The target is a GP-PDE domain-containing protein from a Candidatus Lokiarchaeota archaeon.

Target sequence: MKINNNILVIGHTGASSIAPENSLKSFQKAIELNVDFIEFDLRLSKDGEIVIVHDENTLDTTGHNGLVNEMTLRELKQLDNGGEKIPTLTELIKIAKGKIKLQPEIKVPGVTQDLVNILRKNVLIESSIVSCFEIVELLKIKEIEPTLSWGI

Starting minibinder: QTPQEIMQEAIDIVLELGKKGLNSLAVAPISEEFIFIAEYRATKKKATLPLYIIPKESYSEFRRNR

Backbone model:
């Protein structure tokens, strides 16, 4: 499909007729279509697990009115996102490692060290571009891992 | 390759991906100062194809406002 290296194609995990946004099913579709990057959103559960969800409240994606940071991972996994579950970062990396480049977007503080550790463990530092809701958080990432590419 | 050809290719890419069910963004430099962005957005109710030409240094702000 893609034949022009000057054009960067980023798969949004947006809703479609075939897969809900920020679901493993939508990420698998982007991998199968061979886009350059998948972009996804990182937040923290109450018990400190990195989960993939755009909004701070689960209402729009699951129908359940709840704040992500006030629910444990177990509670979040009970929610239904169009037949899919809210994924963890670890689950996404399991299907994406070695297949597609990652563009994580940090939506909350407290993610940076764990994100870098997970990317290091999976040898994904060079292939990833991290963006963040605030420049201060990107500067923290740069201190922890100077070689990581970043965008605002 | 001309800027017009680059912009059309970016549009064709995101439209083709959209036909396959994937919302996507195609970003291409079209000069030393500017980038072209084609974005395919579909929901259950409608699909749109916003197009942008912005300075390269504005890309971070563009992404933040989405």

All structures and binding effects here are computed rather than measured, and the predictions may be mistaken.

Briefly: what do the binder swaps L25M and T48P do to binding?

Prediction: They impair it, and the starting design remains the reference, the best so far. Binder Leu25 sits in a strand, hydrogen-bonding through its backbone to target Ile10 and packing against that side chain. Met25 keeps the bond but loses the packing, a possible cause. Binder loop position 48 has no lasting target contact as threonine or proline.

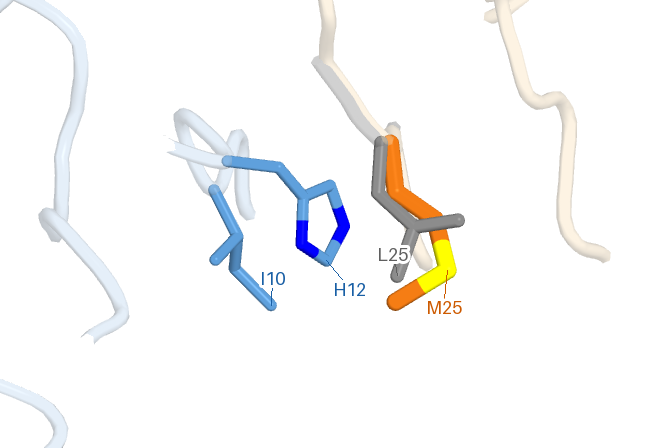
L25M beside target Ile10 and His12, with the old side chain gray, the new one orange and target residues blue. Here and below, any dashes link polar atoms that lie close in one sampled model; only those that persist from model to model count as bonds in the text.

Following I13V and A26H, how does the binder compare with the reference?

Prediction: It binds far worse, with no reliable bound structure. In the reference, Ile13 on the binder's first helix rests against target Ile7 and Val9, while binder Ala26, in the strand, grazes target Ile7 and Leu8. Valine shortens a hydrophobic contact and histidine adds bulk, so either could be responsible.

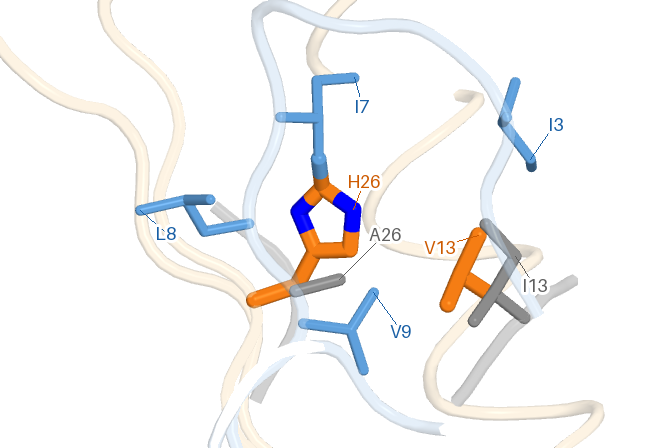
I13V and A26H near target Ile3, Ile7, Leu8 and Val9.

Predict the direction in which L25E and S58A shift affinity for the target.

Prediction: Upward; affinity likely rises, and this design becomes the reference. Binder Glu25 keeps leucine's backbone bond and packing with target Ile10, and also lies against target His12 and hydrogen-bonds to it. Glutamate suits such a spot, with a nonpolar stem for isoleucine and a carboxylate for histidine. Binder loop position 58 has no stable target contact either way, making Glu25 the likelier contributor, though the swaps are not separated.

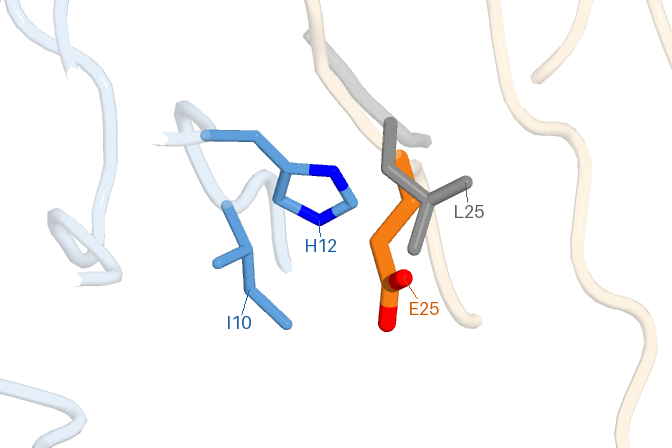
L25E with target Ile10 and His12.

Briefly: L22D plus P29H, and binding?

Prediction: They impair it severely, leaving no dependable model of the complex. Binder Leu22 reaches from a loop into a nonpolar patch formed by target Gly11, Gly14, Ala15, Ala30 and Leu33, where a charged aspartate would probably be costly to bury. Binder Pro29 only brushes target Asn6, but its replacement may contribute too.

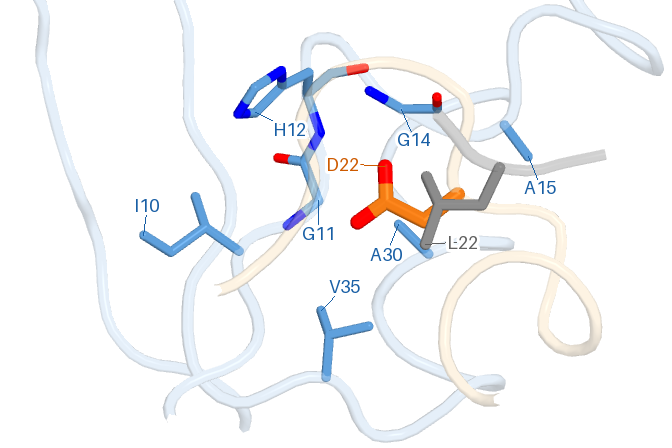
L22D, laid onto the earlier design's pose, among target residues including Gly11, Gly14, Ala15 and Ala30.

After N23A and S60V, how does the binder compare with the reference?

Prediction: It binds comparably, and the reference is unchanged. Binder Ala23 preserves the backbone hydrogen bond that Asn23 makes with target His12, adding contact with target Ala15 and a backbone bond to target Ser16. Binder position 60 trades a hydrogen bond to the backbone of target Trp150 for packing against that residue. Either these loop side chains matter little or their effects cancel.

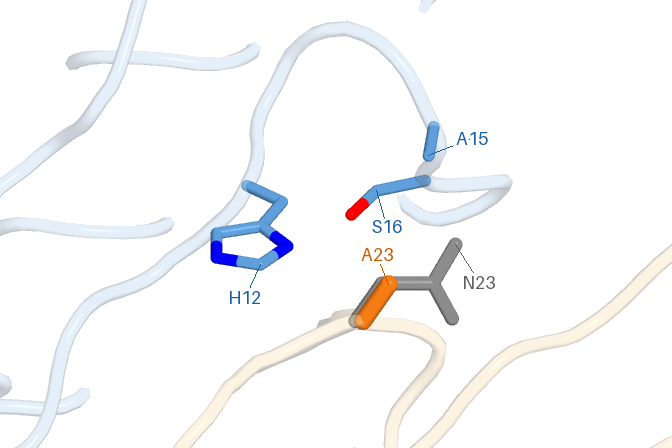
N23A near target His12, Ala15 and Ser16.

Which way do A26Y and V27K shift affinity?

Prediction: Steeply downward; no credible complex emerges. Binder Val27 pairs its backbone with target Leu8 and leans on target Ile152, while neighboring Ala26 lightly touches target Ile7, Leu8 and Val9. A large ring and a positive charge in these hydrophobic surroundings could each upset the pairing of the strands.

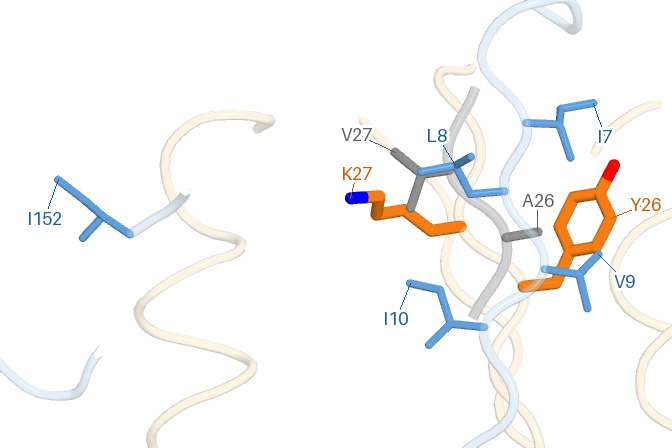
A26Y and V27K near target Ile7, Leu8, Val9, Ile10 and Ile152.

Briefly: L22Y and binding?

Prediction: It impairs it. Binder Tyr22 keeps leucine's contacts with target Gly11, Ala15, Ala30 and Leu33, loses Gly14, reaches Ile18 and Lys29, and hydrogen-bonds to target Ser26. Elsewhere, binder Lys20 leaves target Leu33, and binder Arg63 loses its salt bridge to target Glu105. The bigger ring may fit the patch only by displacing the binder, at a cost its new contacts do not repay.

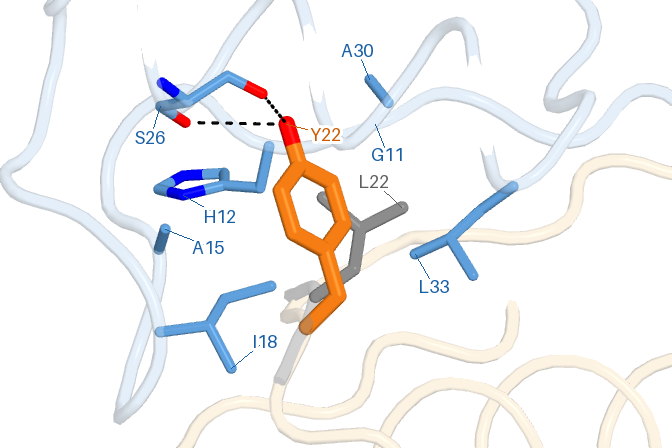
L22Y among target residues including Ala15, Ile18, Ser26, Ala30 and Leu33.

Following A26N, how does the binder compare with the reference?

Prediction: It binds far worse, and cannot be placed on the target with confidence. This swap comes alone, so binder position 26 is sensitive despite alanine's faint contact with target Ile7, Leu8 and Val9. The likely explanation is a tight, nonpolar space that admits a methyl group but not a larger, polar amide.

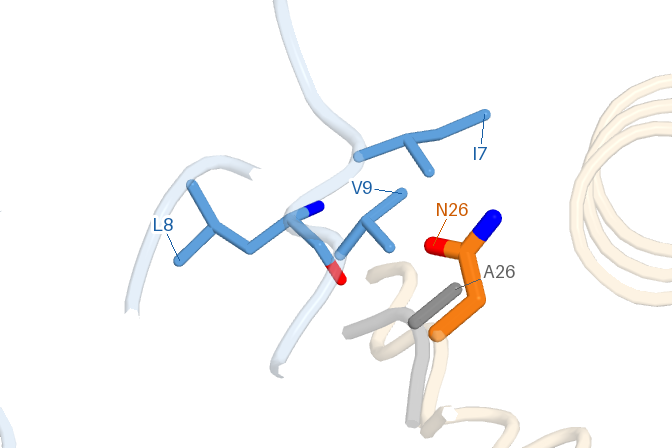
A26N beside target Ile7, Leu8 and Val9.

Predict the direction in which L17I and A26K shift affinity.

Prediction: Sharply downward, without a trustworthy bound structure. Binder Leu17, in the first helix, covers target Leu33 and Val35, and isoleucine would offer similar chemistry in another shape. Lysine puts a long, charged chain where binder Ala26 meets the target strand. Since asparagine there is enough to lose the modelled complex, little can be concluded about Ile17.

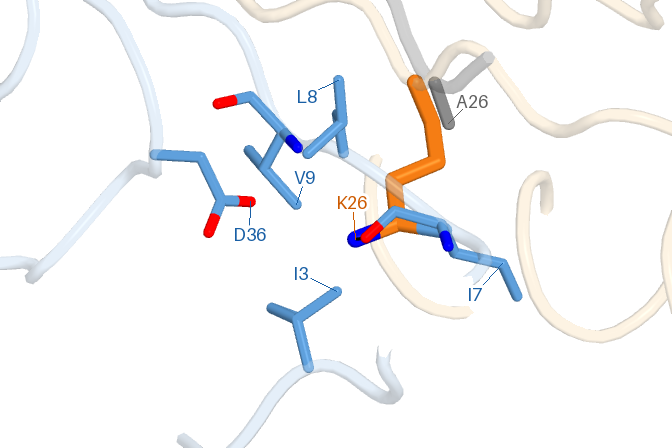
A26K near target Ile3, Ile7, Leu8, Val9 and Asp36.

Briefly: E9F plus A28R, and binding?

Prediction: They impair it. Binder Glu9 in the helix and Ala28 in the strand both touch target Ile7, as do their replacements. However, binder Ile6 and Ala10 lose their hold on that same isoleucine. The two larger side chains may crowd it and push the helix away, though their shares are unknown.

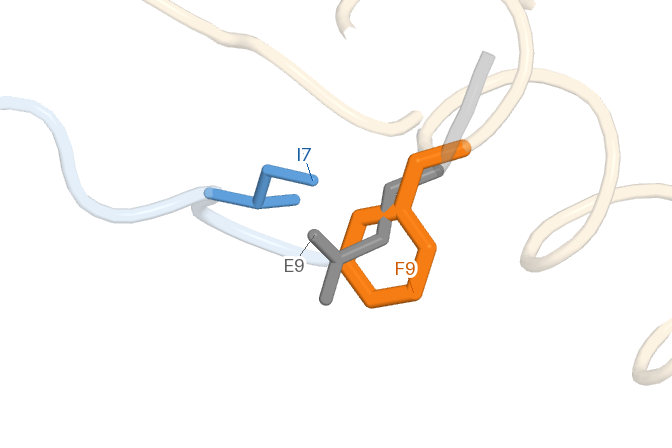
E9F next to target Ile7.

Following D12N and Y59F, how does the binder compare with the reference?

Prediction: It binds better and becomes the new reference. Binder helix position 12 loses a negative charge but has no persistent target contact in either form. In the binder's tail, Tyr59 lies against target Gly151 and Ile152, whereas Phe59 merely skims Ile152. These contacts do not explain the gain. It may be indirect, since binder Glu9 now packs against target Ile3 and hydrogen-bonds to its backbone.

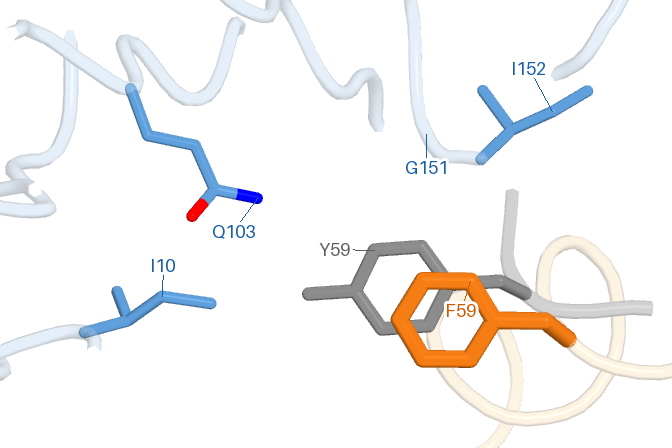
Y59F with target Ile10, Gln103, Gly151 and Ile152.

Which way do E9L and A28L shift affinity?

Prediction: Downward; affinity likely drops. Binder Leu9 retains glutamate's packing against target Ile3, Asn4 and Ile7, but cannot make its hydrogen bonds to the backbone of Ile3 and Asn4. Binder Leu28 keeps alanine's contact with target Ile7 and reaches Asn6, which binder Pro29 no longer touches. Lost polar bonds, extra bulk or both could account for the decline.

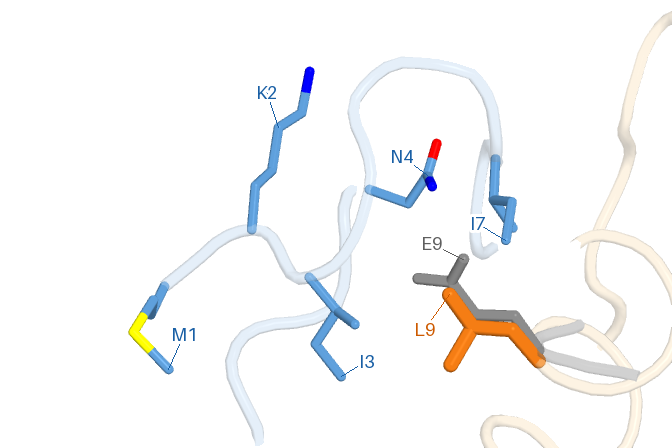
E9L beside target Met1, Lys2, Ile3, Asn4 and Ile7.

Briefly: I6L plus F59I, and binding?

Prediction: No appreciable effect, so the reference stays. Binder Leu6 meets target Ile7 from the helix just as isoleucine does, and binder Ile59 rests on target Gly151 where phenylalanine brushes Ile152. Binder Glu9 gives up its bonds to the target backbone but gains another to target Asn4. These hydrophobic exchanges seem tolerated together.

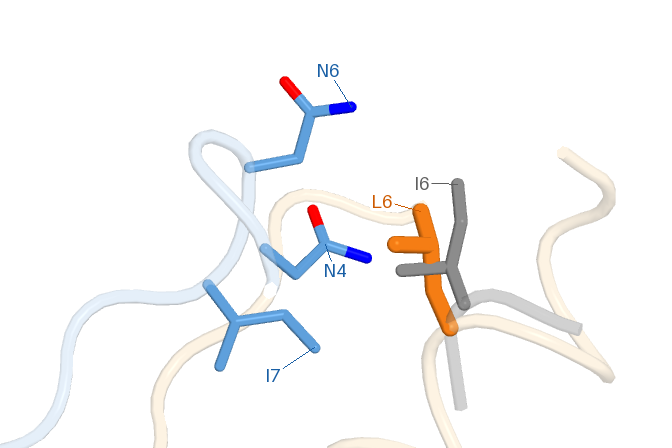
I6L near target Asn4, Asn6 and Ile7.

After G21S and E61D, how does the binder compare with the reference?

Prediction: It binds worse. Binder Gly21 makes backbone hydrogen bonds with target Ser16 and Ser17. Ser21 bonds only to Ser16 and touches target Ile18, while binder Leu22 slips off target Gly11, Gly14 and Ala15. Glycine may allow a loop shape that seats the leucine. In the binder's tail, Asp61 loses glutamate's glancing contact with target Ile152 and could share the blame.

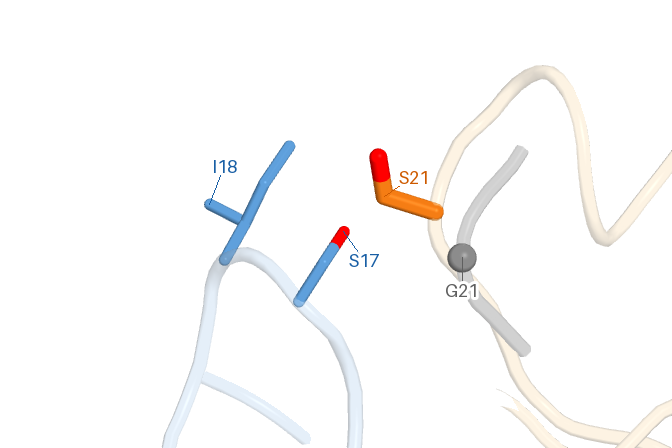
G21S beside target Ser17 and Ile18.

Predict the direction in which K20R and E25L shift affinity.

Prediction: Far downward. Binder Arg20, in the helix, lies against target Leu33 as lysine does. Binder Leu25 maintains the backbone bond and packing with target Ile10 but loses both the packing and the hydrogen bond with His12. Several contacts at the start of the binder's helix also disappear. This supports a role for Glu25, although arginine's part is not isolated.

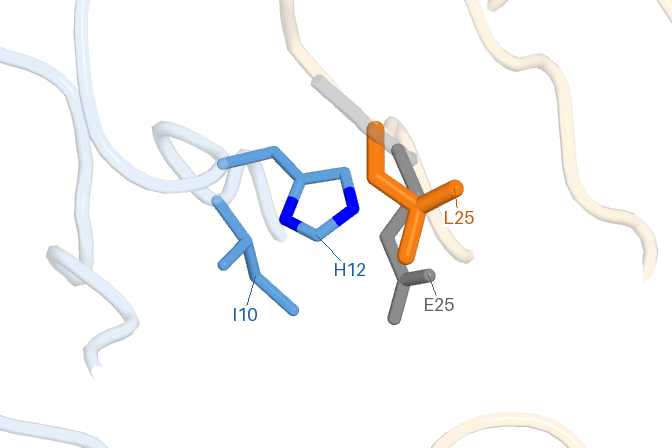
E25L with target Ile10 and His12.

Briefly: E25I plus R64K, and binding?

Prediction: They impair it. Binder Ile25 keeps the backbone pairing and packs against both target Ile10 and His12, but lacks glutamate's hydrogen bond to the histidine. In the binder's tail, Lys64 settles on target Phe133, which arginine only grazes. With the caveat that two residues change, the result suggests that packing on His12 cannot replace bonding to it.

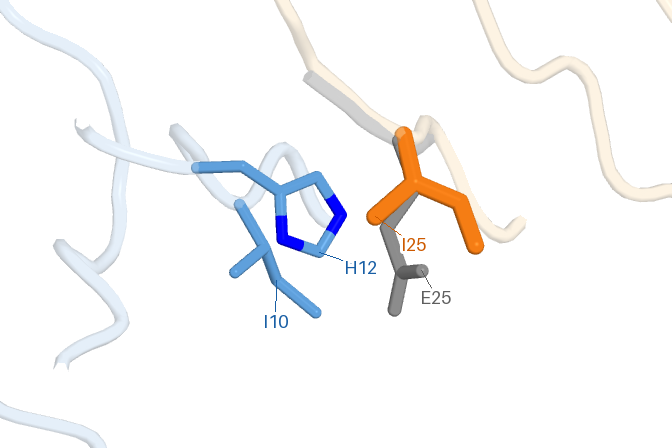
E25I with target Ile10 and His12.

Following L17V and A26D, how does the binder compare with the reference?

Prediction: It binds far worse, with no convincing bound arrangement. Valine shortens the side chain that binder Leu17 extends to target Leu33 and Val35. Aspartate brings charge to the spot where binder Ala26 skims target Ile7 and Leu8. That position's sensitivity could explain the whole loss, leaving the effect of Val17 uncertain.

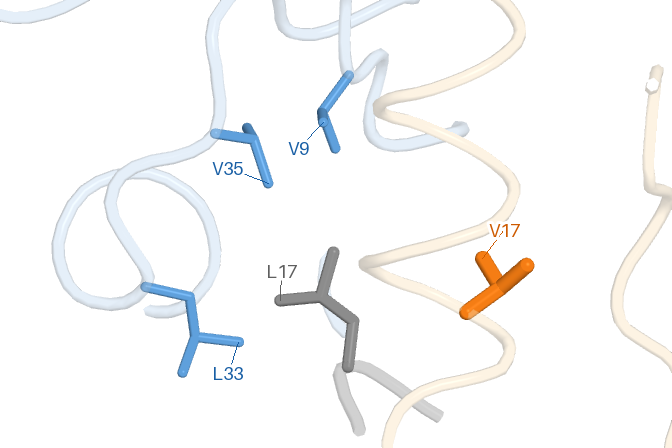
L17V, laid onto the earlier design's pose, near target Val9, Leu33 and Val35.

Which way does E61P shift affinity?

Prediction: Upward; affinity likely rises, and this design takes over as the reference. Binder Glu61 only just reaches target Ile152, and Pro61 makes no lasting target contact, so direct contacts offer no explanation. Proline may help by stiffening the binder's tail or by removing a negative charge that aspartate, in the earlier step, retains.

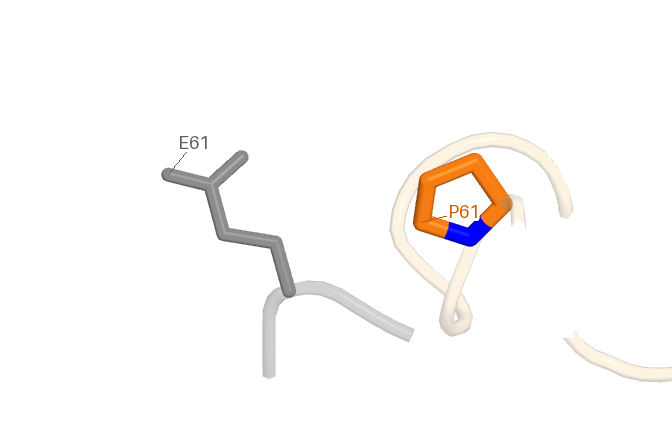
E61P, with the old binder laid onto the new pose and no target residue close enough to be drawn.

Briefly: A26R plus A28H, and binding?

Prediction: They impair it greatly, and no reliable complex is modelled. Binder Ala26 lightly contacts target Ile7, Leu8 and Val9, and binder Ala28 sits against Ile7. Both become bulky and polar, probably obstructing the close approach of the strands. Position 26 is the stronger suspect, as designs with arginine or leucine at 28 still yield a modelled complex.

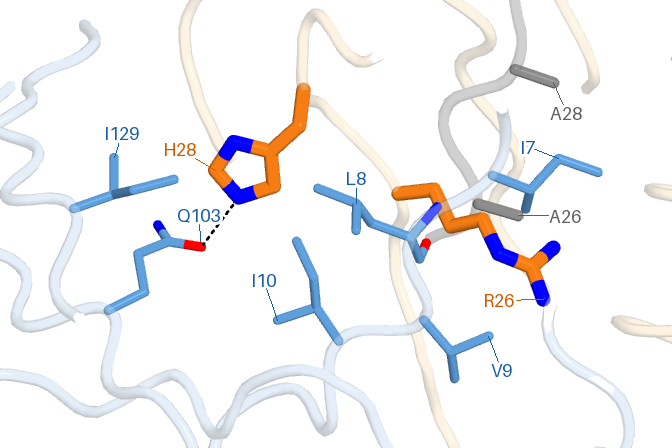
A26R and A28H near target Ile7, Leu8, Val9, Ile10, Gln103 and Ile129.

The best design overall carries D12N, L25E, S58A, Y59F and E61P. It is predicted to bind far better than the starting design, with a confidently modelled interface.

Final sequence: QTPQEIMQEAINIVLELGKKGLNSEAVAPISEEFIFIAEYRATKKKATLPLYIIPKEAFSPFRRNR

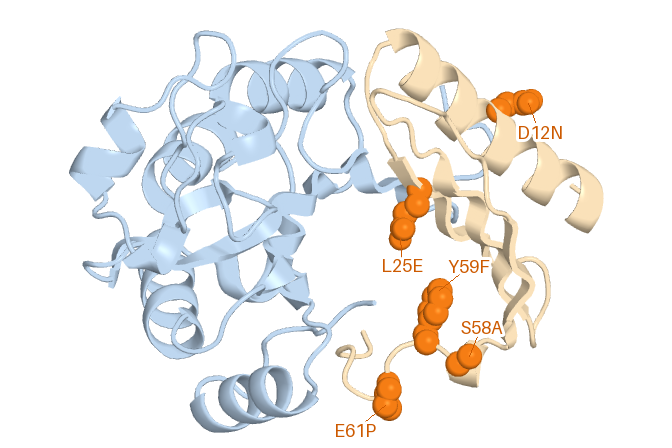
The whole final complex, with the target pale blue, the binder pale orange and side chains that differ from the start as orange spheres.

The predictions favor a binder that pairs with the target's strand, using the backbone of binder positions 23, 25 and 27 to bond with target His12, Ile10 and Leu8. Glutamate is the preferred side chain at 25, where it both packs and hydrogen-bonds to target His12. Alanine is favored at 26, since every design with a larger residue there loses its modelled complex. The evidence for keeping 28 small is weaker, coming only from paired swaps.

Around that strand, the models favor leucine at binder position 22 for the patch near target Ala15, Ala30 and Leu33, with glycine before it. The binder's helix supplies hydrophobic side chains at 6, 13 and 17 for target Ile7, Val9, Leu33 and Val35, plus Glu9 for the backbone of target Ile3 and Asn4. Proline at binder position 61 helps for reasons the contacts leave open. The changes to avoid, on these predictions, are added bulk or polarity at 26, an aromatic ring or probably a charge at 22, and a purely hydrophobic side chain at 25.